Biochemist: The target is the probable chemoreceptor glutamine deamidase CheD from Cupriavidus metallidurans.

Target sequence: MMRGTPQMPEAIATRKYFDREFDRQAIKLLPNEYYVTAEDVVLTTVLGSCVSACIRDEVAGVGGMNHFMLPDDENAGADRMLSTSMRYGCYALEVLINELLKMGARRERLEAKVFGGGAVLANMTTLNIGDRNADFVLKYLRTEEVRVAAQDLRGPHARRVSYFPRTGLALVRRLTRQDDTVGIEREERALARALSTSTKAPARGAVELFTRQTTARIPT

Starting minibinder: MMSTYALIDEFFSQLLKNGEGTIVMNDDEWDFAKELKKAIAREGTMEAMERALEAFLDVLRKR

Structure prediction before any mutation:
């Protein structure tokens, strides 16, 4: 595992339930969670401005999903080459990929599908936070040479994603009902605050955190 | 030759078991897909299934 684990690391999802729509076990990912598996289950998450990378190795029969956002970089104005946001984003994706590799996946066989990055906080003139998250995940996967097989990013929609790691099927619902949108806004604001607080902790100085992903420097 | 019922059943079986694609739907389309699946499971007639499949494809085409 990389040195310099963030103060608020990604957690393994624990909410399991039987999904009657798909007639199989489901694991629900909350913000800042990930899950990897070889089982025939559905991974589900709800995205506003956050992004989800759904990654699998068909030959190894393993796949996984995450749910993350970049922290706000209020203090990163004239920062050096790597902002705290970029380091956290790289960490979030590396955790997911490394867990897949531990389960027998191989980098050259990884296939990704990416979703989210919506502009769902209509009451806030955001700095395109969703676009920033989407830009980052696409840049990271391109730099790491992970093929992006499909995407549904940006736009004014929140999304519910149901991903089947065994087959690679992704079902994406663009949410239009207000009650789903209000809850998403609340959860994303809470996560943004938590990440902003934790990135001010003394996590600086991790010199090897980005060795692989920084060969192409920072995503821009 | 494959009947219309077999084609509909194969489509949904492949979608849930063997599908590798990415399908994007809004809430109305999702609700329709659920009603289509229930109608197929309940009716079992070729005519009902053919009509339901055509209606679903029409909804997807109009996006």
């Amino acid at each position: 595992m990389m040195r310099g684990t963030p103060q608020m690391p990604e957690a393994i999802a624990t909410r399991k339930y039987f999904d009657r729509e798909f007639d199989r076990q489901a694991i629900k990912l909350l913000p800042n969670e990930y899950y990897v598996t070889a089982e025939d289950v559905v991974l589900t998450t709800v995205l506003g401005s956050c992004v989800s990378a759904c990654i699998r190795d068909e030959v190894a029969g393993v796949g996984g999903m995450n749910h993350f956002m970049l922290p706000d970089d209020e203090n990163a104005g004239a920062d050096r080459m790597l902002s705290t946001s970029m380091r956290y984003g790289c960490y979030a994706l590396e955790v997911l990929i490394n867990e897949l590799l531990k389960m027998g996946a191989r980098r050259e066989r990884l296939e990704a599908k990416v979703f989210g990055g919506g502009a769902v906080l209509a009451n806030m003139t955001t700095l395109n936070i969703g676009d920033r998250n989407a830009d980052f995940v696409l840049k990271y996967l391109r730099t790491e040479e992970v093929r992006v097989a499909a995407q549904d990013l940006r736009g004014p929609h929140a999304r519910r994603v149901s991903y089947f790691p065994r087959t690679g099927l992704a079902l994406v619902r663009r949410l239009t009902r207000q009650d789903d949108t209000v809850g998403i806004e609340r959860e994303e604001r809470a996560l943004a605050r938590a990440l902003s607080t934790s990135t001010k902790a003394p996590a600086r100085g991790a010199v090897e955190l980005f060795t692989r992903q920084t060969t192409a420097r920072i995503p821009t | 030759m494959m009947s219309t019922y077999a084609l509909i059943d194969e489509f949904f079986s492949q979608l849930l078991k063997n599908g590798e694609g990415t399908i994007v739907m809004n809430d109305d389309e999702w609700d329709f897909a659920k009603e289509l699946k229930k109608a197929i499971a309940r009716e079992g007639t070729m005519e009902a299934m053919e009509r339901a499949l055509e209606a679903f494809l029409d909804v997807l085409r109009k996006r």

Structural biologist: All the structures and changes in binding here are predictions, not measurements.

Biochemist: The first round puts glutamine in place of the binder's Trp30, which rests against the target's Phe22, Leu171 and Arg173. Can that be regarded as beneficial?

Structural biologist: No, it is predicted to be detrimental. No reliable bound arrangement emerges, perhaps because glutamine cannot replace a broad aromatic face. The starting design remains the template, our best so far.

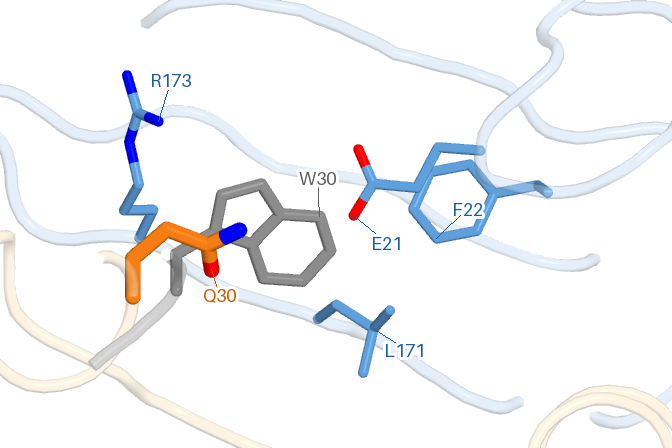
Glutamine in place of Trp30 near target Glu21, Phe22, Leu171 and Arg173, with the old side chain gray, the new orange and target residues blue. These views use one predicted model apiece and draw its polar contacts as dashes; the text follows the consensus of the predictions, so the two can differ.

Biochemist: Next come threonine in place of Gly21, whose backbone bonds to target Lys113 and Ala170, and arginine in place of Lys34, which pairs with target Glu21. Would this variant outcompete the template?

Structural biologist: Plausibly yes, by a large predicted margin, and it becomes the template. Both positions keep their contacts, while binder Tyr5 gains target Asp23 and Asp40, and binder Asp9 pairs with target Arg24. Threonine may restrain the loop, but neither mutation can take sole credit.

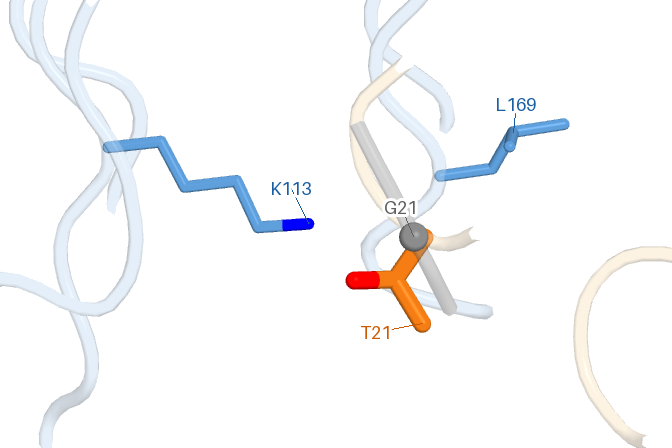
Threonine in place of Gly21, with target Lys113 and Leu169.

Biochemist: Take glutamine in place of Leu16, which touches target Thr167 and Leu169, with glycine in place of Thr21, backbone-bonded to target Lys113 and Ala170. Is this a weaker binder?

Structural biologist: Yes, far weaker in the prediction. Gln16 finds no steady partner, position 21 loses its Lys113 bond, and binder Tyr5 loses contacts. A looser loop could be responsible, though this round cannot separate the mutations.

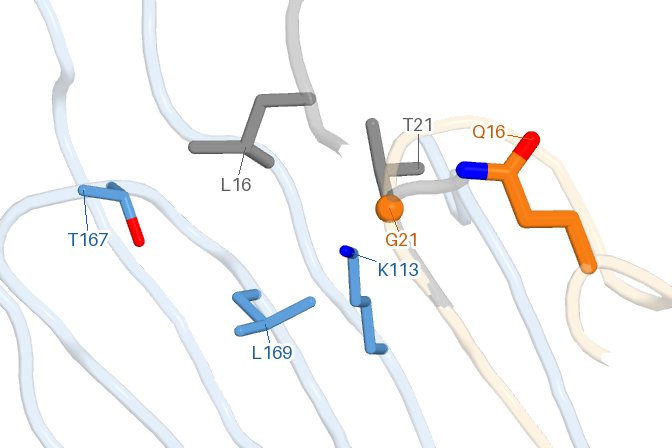
Glycine in place of Thr21 and glutamine in place of Leu16, with target Lys113, Thr167 and Leu169.

Biochemist: Now leucine goes in place of Thr4, which touches target Asp23, and valine in place of Thr22, which hydrogen-bonds to target Lys113 and lies against Phe115 and Ala150. Is that likely to be harmful?

Structural biologist: Yes, it is expected to be very harmful. Leu4 has no lasting contact, Val22 keeps its neighbors but lacks the hydroxyl for that bond, and binder Tyr5 again loses contacts. Which loss matters is unclear.

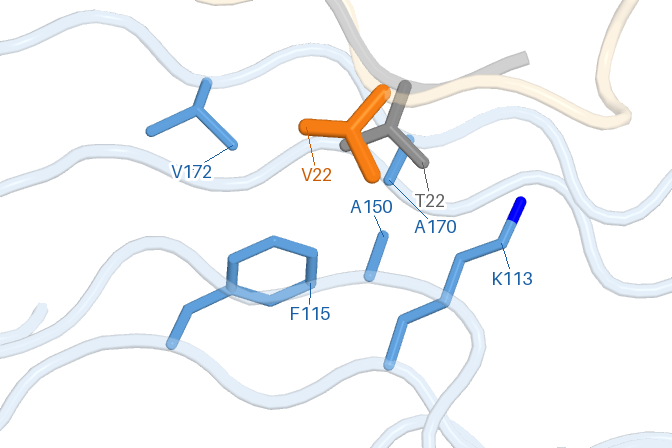
Valine in place of Thr22, with target Lys113, Phe115 and Ala150.

Biochemist: Could glutamine in place of Leu16 alone, beside target Thr167 and Leu169, cost the binder some grip?

Structural biologist: No, the modelled grip tightens slightly, and Gln16 joins the template. It still touches Leu169 and adds hydrogen bonds to Thr167's side chain and backbone, which probably suit its amide. That implicates Gly21 in the third round's loss.

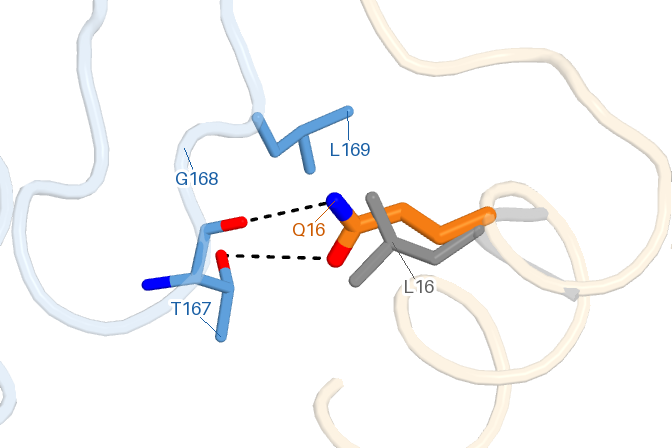
Glutamine in place of Leu16, with target Thr167, Gly168 and Leu169.

Biochemist: Consider tyrosine in place of Glu20, which grazes target Leu169, and glycine in place of Thr21, bonded to target Lys113 and Ala170. True or false: this binds less well than the template.

Structural biologist: False; it is predicted to bind slightly better, and both mutations carry forward. The contacts are essentially unchanged and don't explain why. Only Tyr20 distinguishes this from the third round's variant, so glycine's effect apparently depends on its neighbor.

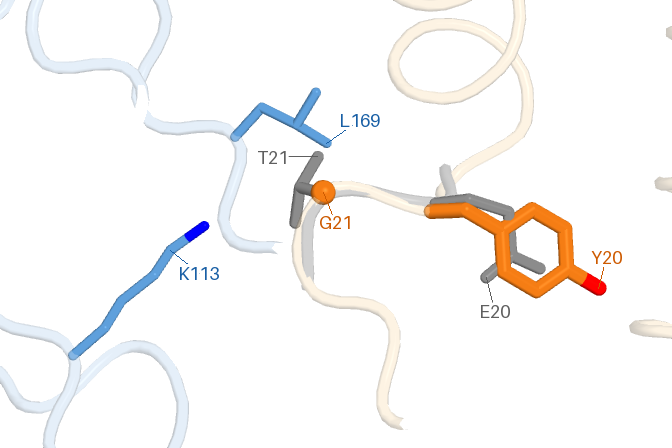
Glycine in place of Thr21 and tyrosine in place of Glu20, with target Lys113 and Leu169.

Biochemist: Binder Met25 leans on target Leu171 and pairs its backbone with Val172 and Arg174. Can glutamine in its place be considered beneficial?

Structural biologist: No, the computed effect is inconsequential, so Met25 stays. Glutamine loses Leu171 but preserves the strand pairing, suggesting that the backbone matters most here.

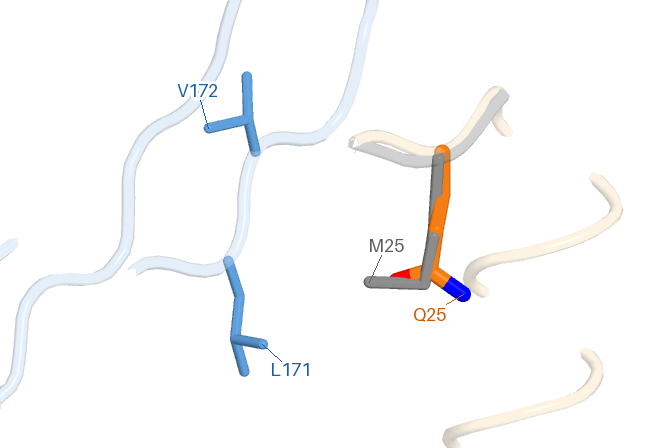
Glutamine in place of Met25, with target Leu171 and Val172.

Biochemist: Would leucine in place of Thr22, which meets target Lys113, Phe115 and Ala150, let the binder outcompete the template?

Structural biologist: Plausibly not; the predictions look evenly matched, and Thr22 stays. Leucine gives up the Lys113 hydrogen bond but additionally reaches target Gln151, Ala170 and Val172. Broader packing may offset the lost bond.

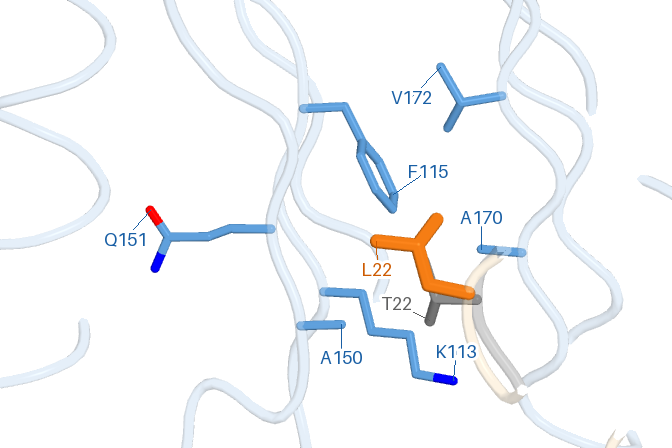
Leucine in place of Thr22, with target Lys113, Phe115, Ala150, Gln151, Ala170 and Val172.

Biochemist: I wonder whether tyrosine in place of Trp30, now against target Phe22 and Arg173, makes a weaker binder.

Structural biologist: Not weaker, just equivalent in the prediction, so the template stands. Tyrosine keeps Arg173 and trades Phe22 for a hydrogen bond to target Glu21. Given glutamine's result here, an aromatic ring seems the useful feature.

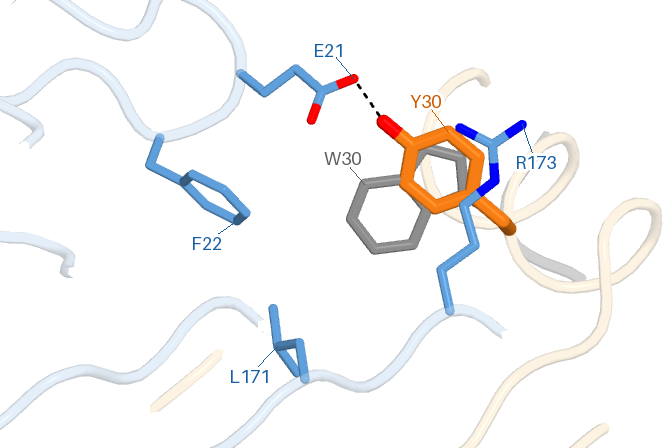
Tyrosine in place of Trp30, with target Glu21, Phe22, Leu171 and Arg173.

Biochemist: Next is isoleucine in place of Thr22, beside target Lys113, Phe115 and Ala150, plus tryptophan in place of Asp27, which forms salt bridges with target Arg173 and Arg177 and hydrogen-bonds to Thr176. Is harm likely?

Structural biologist: Yes, predicted binding is far worse. No dependable complex emerges, so the new contacts are unknown. Removing a negative charge between two arginines could be costly, but isoleucine may contribute too.

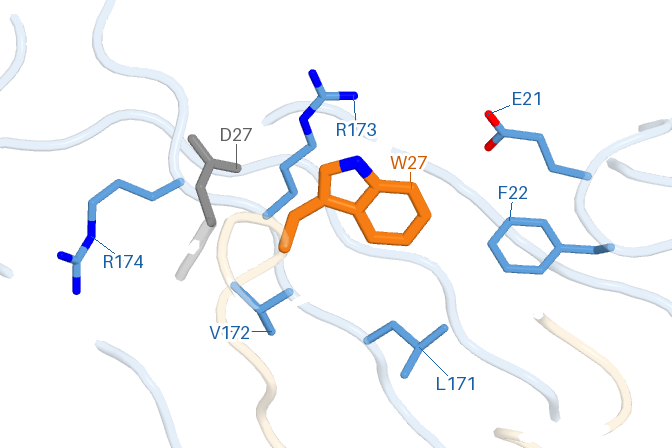
Tryptophan in place of Asp27, with the old binder overlaid on the new pose and target Glu21, Phe22 and Leu171 through Arg174.

Biochemist: Could valine in place of Thr4, against target Asp23, together with tyrosine in place of Trp30, against target Phe22 and Arg173, loosen the grip?

Structural biologist: No, the modelled grip stays about the same, and neither is kept. Tyr30 again meets target Glu21 and Arg173. Val4 makes no stable contact, so Thr4's touch on Asp23 looks dispensable.

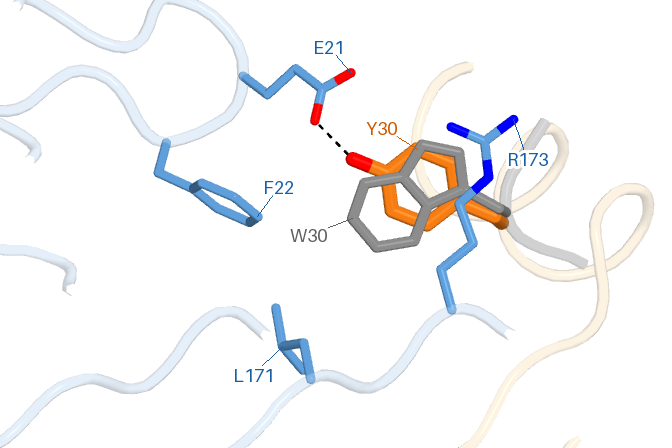
Tyrosine in place of Trp30, beside target Glu21, Phe22, Leu171 and Arg173.

Biochemist: Take serine in place of Gly21, bonded to target Lys113 and Ala170, and tryptophan in place of Asp27, held by target Arg173, Thr176 and Arg177. True or false: binding suffers.

Structural biologist: True, it is predicted to bind less well. Ser21 keeps the backbone bonds. Trp27 lies against target Arg173, Leu175, Arg177 and Asp180 and still bonds to Thr176, but the salt bridges from binder positions 27 and 31 vanish. Lost charge pairing is a plausible cause, though not isolated.

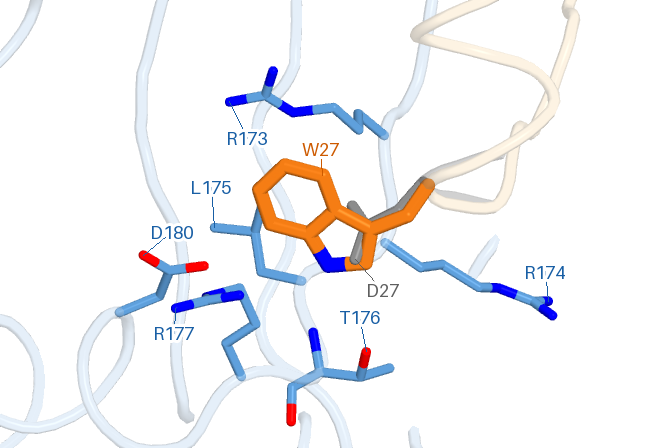
Tryptophan in place of Asp27, with target Arg173 through Arg177 and Asp180.

Biochemist: Binder Tyr5 contacts target Asp23, Arg24 and Asp40, while binder Lys37 touches target Glu21 and bonds to Arg20's backbone. Can glutamine in place of each be called beneficial?

Structural biologist: No, it is predicted to be inconsequential, and the template holds. Gln5 hydrogen-bonds to Asp23, and Gln37 to Glu21's backbone. These polar contacts may compensate for those lost.

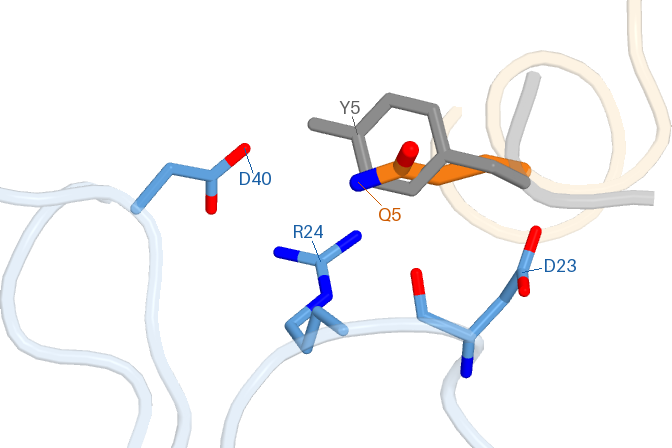
Glutamine in place of Tyr5, with target Asp23, Arg24 and Asp40.

Biochemist: Would a variant with leucine in place of Lys37, beside target Arg20 and Glu21, outcompete the template?

Structural biologist: Plausibly yes, by a slight predicted margin, so it is kept. Leucine settles against target Phe22 instead. Covering that ring with a nonpolar side chain probably helps, even though binder Asp27 loses its salt bridge to target Arg173.

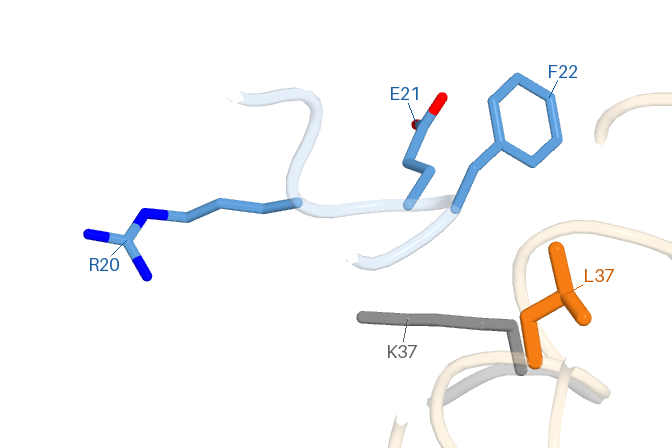
Leucine in place of Lys37, with target Arg20, Glu21 and Phe22.

Biochemist: Which design comes out best overall?

Structural biologist: This one: MMSTYALIDEFFSQLQKNGYGTIVMNDDEWDFARELLKAIAREGTMEAMERALEAFLDVLRKR

It differs from the start by Gln16, Tyr20, Arg34 and Leu37, and its predicted binding is far better.

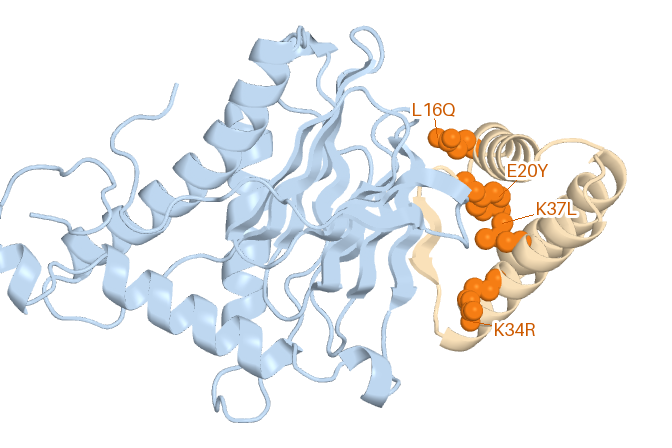
The final complex, with the target pale blue, the binder pale orange and side chains that differ from the start as orange spheres.

Biochemist: What does this target want from a binder?

Structural biologist: The predictions favor backbone pairing between binder residues 21 to 25 and target Ala170, Val172 and Arg174. Along that binder stretch, position 22 accepts threonine or leucine, and 25 methionine or glutamine.

Around it, they favor an aromatic ring at 30 against target Arg173, an amide at 16 for target Thr167, and leucine at 37 on target Phe22, the last two only slightly. In the best model, binder Asp27, Asp28 and Asp31 pair with target Arg177, binder Asp9 with target Arg24, and binder Arg34 with target Glu21, while binder Phe12 covers target Phe22, Phe164, Leu169 and Leu171. Their individual contributions remain untested.

The predictions argue against glutamine at binder position 30, and against Gly21 next to Glu20. Tryptophan at 27, valine or isoleucine at 22, and leucine at 4 also warrant caution, although each appears only alongside another mutation.